Side-chain swaps in a minibinder against a DUF2087 protein

The starting design is a helical minibinder of 93 residues that lays its second and third helices against a surface formed largely by loops. Its target is a DUF2087 domain-containing protein from Bacillales, of which the sequence here may be a single domain.

Target sequence: MTFIISDKEREQTLKNLFRKGPDGPLDVFPSKEKRKFIVAEHLANRFEIGKAYSEREVNEILKRAYPDYATIRRFFIDYGLMERSYDGRTYMKTERK

Starting design: DMSKKEIDKYVKEVKKMVDYFIDNLDNLTKETFKDIVEGMTEIVEDLMDVGADNKLFNVLIDFLVEALKLIMEGKLKEAKKLLKKLKKFLKKK

Co-folded model of the target and the binder:
Amino acid sequence: MTFIISDKEREQTLKNLFRKGPDGPLDVFPSKEKRKFIVAEHLANRFEIGKAYSEREVNEILKRAYPDYATIRRFFIDYGLMERSYDGRTYMKTERK
Amino acid sequence: DMSKKEIDKYVKEVKKMVDYFIDNLDNLTKETFKDIVEGMTEIVEDLMDVGADNKLFNVLIDFLVEALKLIMEGKLKEAKKLLKKLKKFLKKK
């Protein structure tokens, strides 16, 4: 899925959906696909490049942002923002956003 | 910046969704649950798009965001109570 997203659209989406600030909780998981990607991309910034995470560690970070963290974790994989190891036990942030 | 007529249109849509949720809460199916979550999410996004700076709309957003959280957590009785408070608030408008 490839989206063309202006800086204005990205900034407005994040402002609306993170009403307590960009580092705070996600208020609503959006319904529109482009906005889902914007949110997922933003939340991926809470993870370090080059660090391997267990599923539990990913969940703990995402849980602070949104109750349905499993859906966000799935979008990380679907959008290529994170990769799972071939044995399925670790997650790593991709370098190619 | 919005006219009273435009504001009343969105308030009417919020009232409709609140009534729909309350009427269907005791008989939730997977389909009805999906409809409620998607419908409330769309209303919240619409309110944010047209009136993020509107005082009334921010109150509506706060109520609906909290209700959605409770619904997603399975706390349907609490969500119903909150949405009944919203309905009462909208009568005071």

On binder helix 2, Thr41 rests on target Val28 and Pro30, and Met48 on target Asn16 and Leu17. Binder Glu45 lies against Pro30, hydrogen-bonds to the backbone and side chain of Ser31 and, like binder Asp49, forms a salt bridge with target Arg35. From helix 3, Asn58, Ile61 and Asp62 converge on target Arg19, while Val65 and Met72 meet target Asp27 and Asp68, respectively.

All structures and effects on binding described here are computed, and none has been tested by experiment. Each variant is made from, and compared with, the best design so far, called the parent.

1. The L76I swap ranks about level with the parent. Neither leucine nor isoleucine at this helix 4 position keeps contact with the target. Elsewhere, binder Leu68 comes to rest on target Val28 and binder Met72 on target Tyr66, without evident benefit, and the starting design remains the parent.

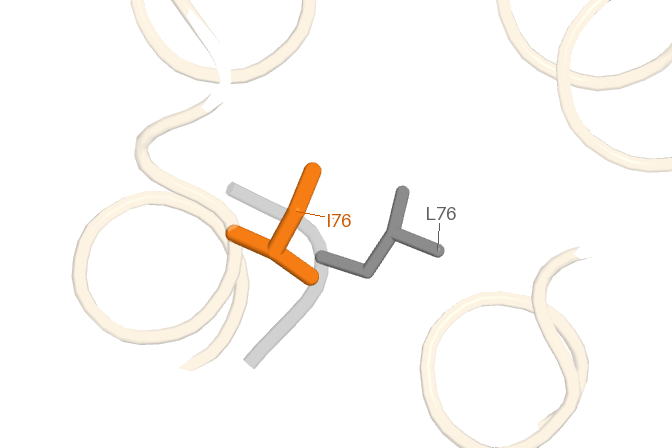
The L76I site has no target residue near enough to draw; in the close-ups, old side chains are gray, new ones orange and target residues blue. These views use one predicted model apiece and draw its polar contacts as dashes; some don't hold up in repeat predictions, and the text doesn't count them.

2. D49N is inferior by the score and is dropped. Binder Asp49 forms a salt bridge with target Arg35, whereas asparagine only grazes Arg35 and Asn16. Since the two side chains are nearly the same size, the negative charge is probably what matters at this point on helix 2.

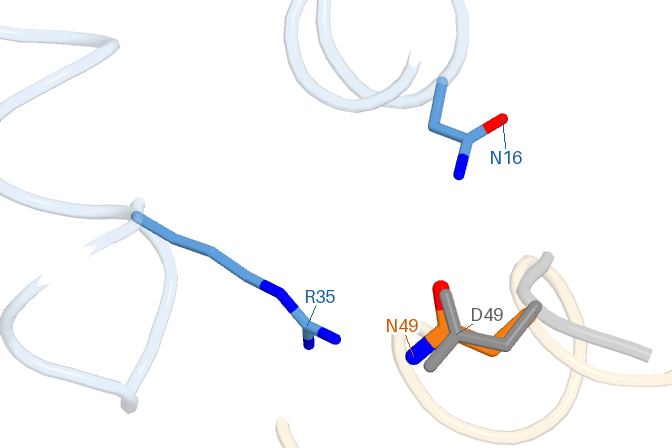
D49N is shown with target Asn16 and Arg35.

3. With L82T, the design ranks better and becomes the parent. Position 82, on helix 4, makes no lasting target contact before or after. On helix 3, however, Leu68 now meets target Val28, and Lys69 lies against target Asp27 and hydrogen-bonds to the backbone of Leu26. The benefit may therefore be indirect, arising from how helix 3 is seated.

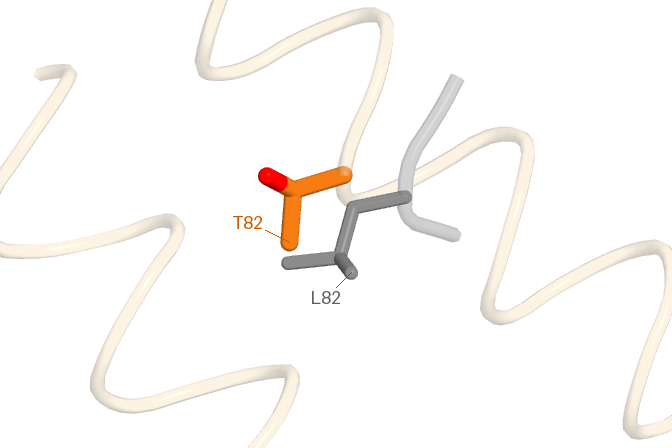
L82T is shown with no target residue in drawing range.

4. The N58D variant ranks worse and is set aside. Binder Asn58 hydrogen-bonds to target Arg19, but aspartate finds no steady partner, although its charge might seem suited to arginine. Further along helix 3, Lys69 loses target Leu26 and Pro67, and Met72 loses target Asp68. New contacts from binder Glu45 to target Lys32, and from the Met48 backbone to target Gln12, apparently do not compensate.

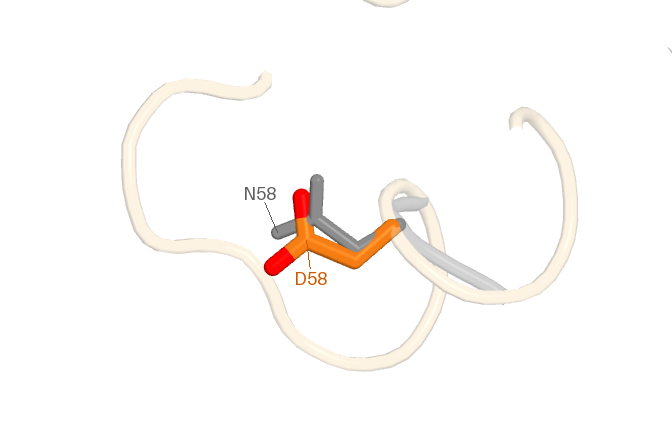
N58D is shown with the old binder laid onto the new pose and no target residue near enough to draw.

5. M48L/E66K is superior by the score, and both swaps are carried forward. On helix 2, Leu48 keeps methionine's contact with target Asn16 but gives up Leu17. Position 66 on helix 3 holds no target contact in either form, while binder Lys69 gains one with target Tyr66. The less flexible leucine or the altered surface charge could be responsible, and this variant cannot separate them.

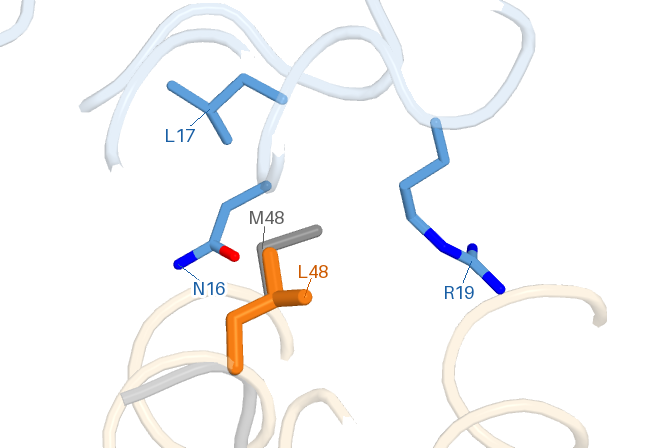
M48L is shown beside target Asn16, Leu17 and Arg19.

6. M72L ranks better, giving a new parent. Binder Met72, on helix 3, lies against target Tyr66 and Pro67; leucine retains these and also reaches Asp68. Its branched, nonpolar side chain may fit more snugly against the tyrosine and proline rings of this loop.

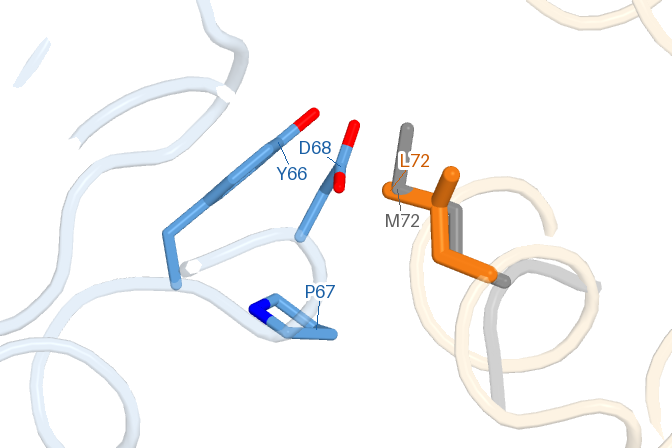
M72L is shown with target Tyr66, Pro67 and Asp68.

7. The E42H swap leaves the ranking essentially unchanged and is not kept. On helix 2, Glu42 only brushes target Ser31, and histidine settles against it more fully. The added contact seems to count for little.

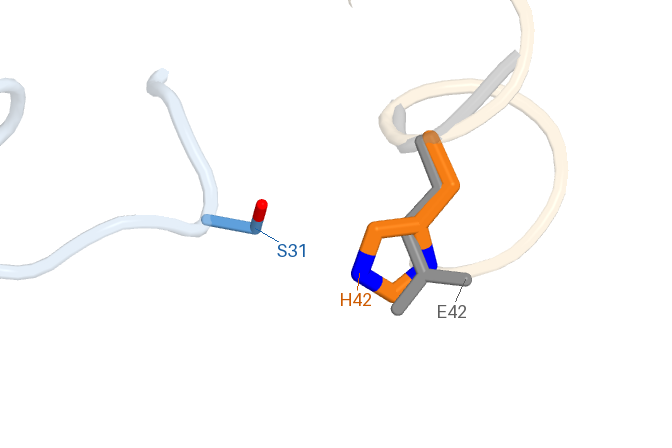
E42H is shown next to target Ser31.

8. M2I/L90A is comparable to the parent by the score, so neither swap is adopted. Binder position 2 lies in the N-terminal loop and position 90 in helix 4, and neither engages the target consistently with its old or new side chain.

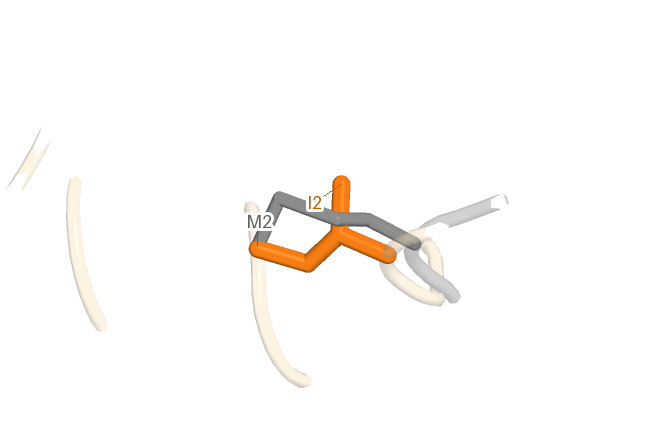
M2I is shown without any nearby target residue.

9. A52D ranks worse, and the parent stands. Ala52, in the binder loop after helix 2, lightly touches target Asn16. Aspartate makes no stable contact, and the hydrogen bond from binder Asn58 to target Arg19 disappears. A larger, charged side chain here may disturb the neighboring part of the interface.

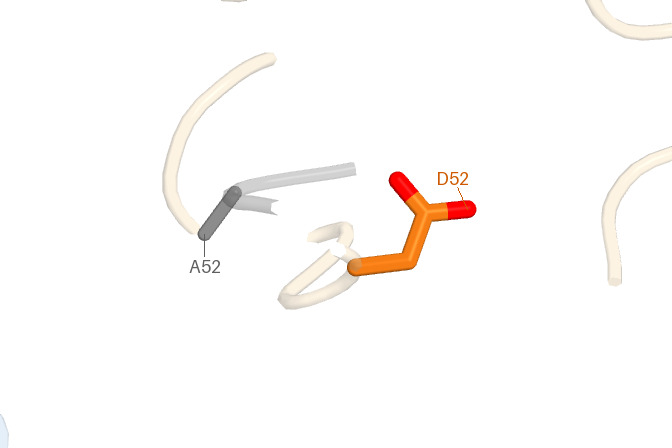
A52D is shown with the old binder superimposed on the new pose and no target residue in drawing range.

10. For D1S/M2I, the ranking is much the same, and the parent is retained. These N-terminal binder residues have no persistent contact with the target in either version, which is consistent with their tolerating a change of charge and shape.

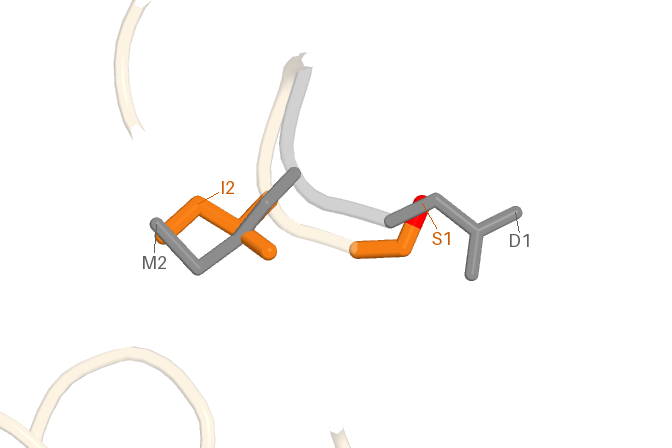
D1S/M2I is shown with no target residue close enough to include.

11. L68H is far inferior by the score and is discarded. Binder Leu68, on helix 3, sits against target Val28, whereas histidine only skims target Tyr66 and Asp68. The pose shifts: binder Thr41 loses Val28 and Pro30, and Val44 loses Val28, although Glu45 gains contacts with target Lys32 and Arg35. The polar ring probably breaks up a nonpolar cluster that seats both helices around Val28.

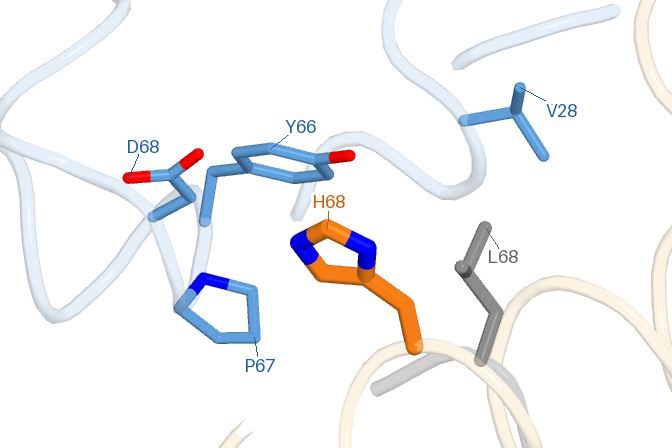
L68H is shown with target Val28, Tyr66, Pro67 and Asp68.

12. The double swap I61Y/D62Y ranks far worse and is not retained. On helix 3, Tyr61 still touches target Arg19, and adds packing against Asp27 and hydrogen bonds to Asp27 and the Asn16 backbone; binder Leu48 also gains target Leu17. Tyr62, however, makes no steady contact in place of the salt bridge to Arg19, and binder Asn58 loses its hydrogen bond to that arginine. Losing these polar partners plausibly outweighs the gains, though neither swap can be blamed alone.

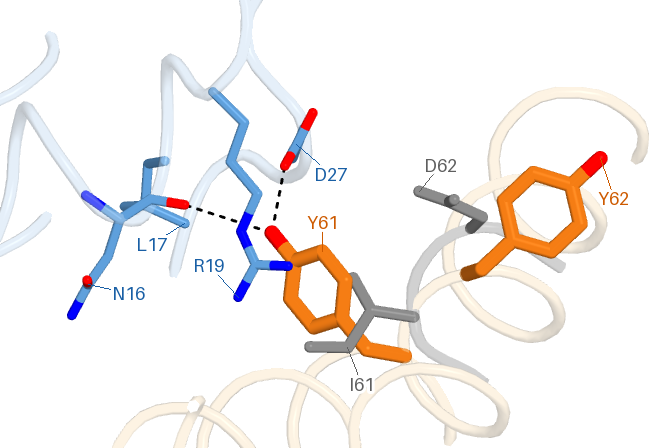
I61Y/D62Y is shown with target Asn16, Leu17, Arg19 and Asp27.

13. I61V ranks on a par with the parent, which keeps its isoleucine. The smaller valine still rests on target Arg19, and binder Leu48 now touches that residue too. Either branched, nonpolar side chain appears adequate beside the arginine.

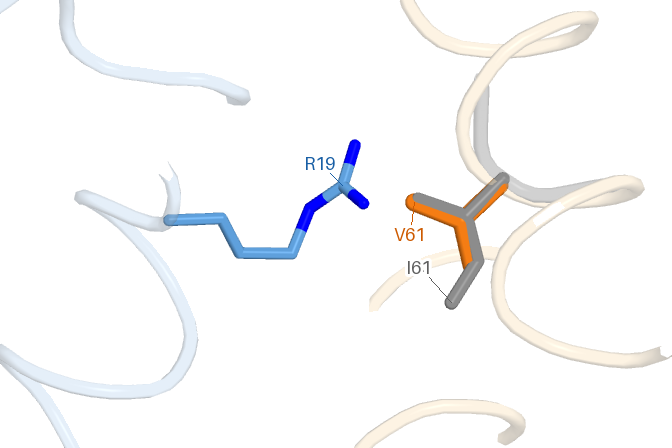
I61V is shown against target Arg19.

14. With E45R/I61L, the design is far inferior by the score, and both swaps are dropped. In the parent, binder Glu45 engages target Pro30, Ser31 and Arg35, and Ile61 meets Arg19. The variant cannot be placed reliably on the target, so its contacts are unknown. Reversing the charge opposite Arg35 is a likely cause, but a contribution from Leu61 cannot be excluded.

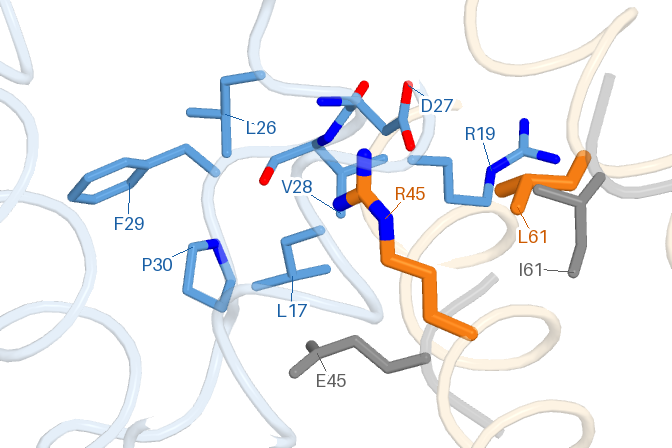
E45R/I61L is laid onto the earlier design's pose, with target Leu17, Arg19 and Leu26 through Pro30 drawn.

15. L48R ranks far worse, leaving the parent in place. Like leucine, the arginine on helix 2 lies against target Asn16, and it adds a hydrogen bond to that residue's backbone. It also presses on target Arg19, bringing like charges together, and binder Asn58 and Ile61 both lose their hold on Arg19. Repulsion and crowding probably account for the decline.

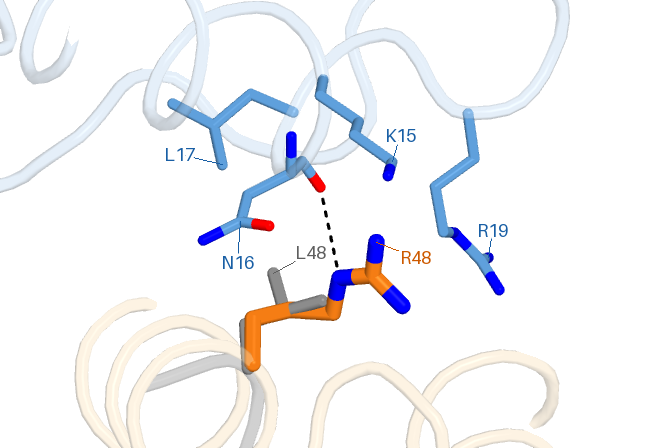
L48R is shown with target Lys15, Asn16, Leu17 and Arg19.

16. N58Q/E73V is roughly equivalent by the score and is not carried forward. Both helix 3 positions keep their roles: glutamine hydrogen-bonds to target Arg19 as asparagine does, and valine replaces glutamate against target Pro67. The longer amide and the loss of charge appear tolerable, at least together.

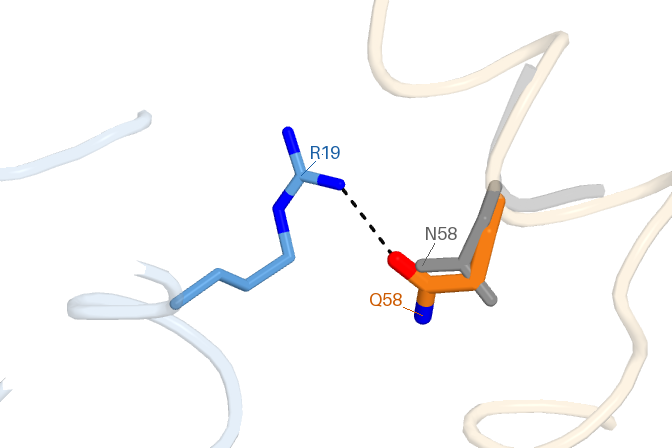
N58Q is shown with target Arg19.

The best design overall is variant 6, which carries M48L/E66K/M72L/L82T. It ranks far better than the starting design, and its interface is predicted with confidence.

Final design: DMSKKEIDKYVKEVKKMVDYFIDNLDNLTKETFKDIVEGMTEIVEDLLDVGADNKLFNVLIDFLVKALKLILEGKLKEAKKTLKKLKKFLKKK

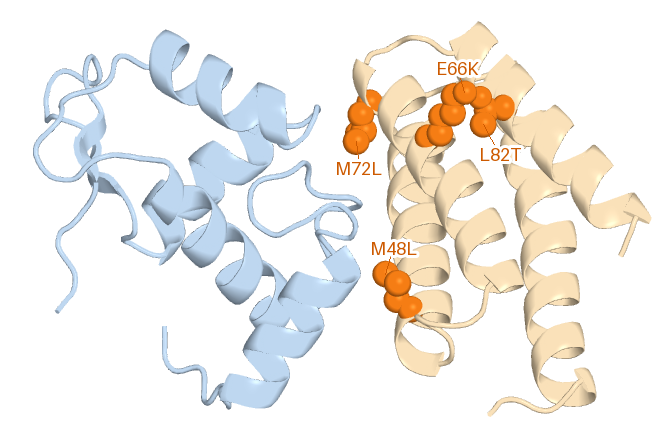
The final complex is shown with the target in pale blue, the binder in pale orange and side chains that differ from the start as orange spheres.

Against this target, the predictions favor a nonpolar center flanked by polar partners for the target's arginines. Binder Thr41, Val44 and Leu68 cover target Val28, with Val65 alongside on Asp27. Acidic side chains at binder positions 45 and 49 pair with target Arg35, and Glu45 also hydrogen-bonds to Ser31. Target Arg19 is best served by a neutral amide at binder position 58, isoleucine or valine at 61 and aspartate at 62. Leucine is preferred to methionine at 72, where it joins binder Lys69 against target Tyr66 and Pro67. Binder Leu48 and Lys66 are supported only as a pair, and Thr82 seems to help indirectly.

Predicted binding suffers with histidine at binder position 68, arginine at 48, aspartate at 52 or 58, and in each variant that replaces an acid at 45, 49 or 62. The models thus favor preserving the packing around target Val28 and the pairings with Arg19 and Arg35 over adding contacts at their expense.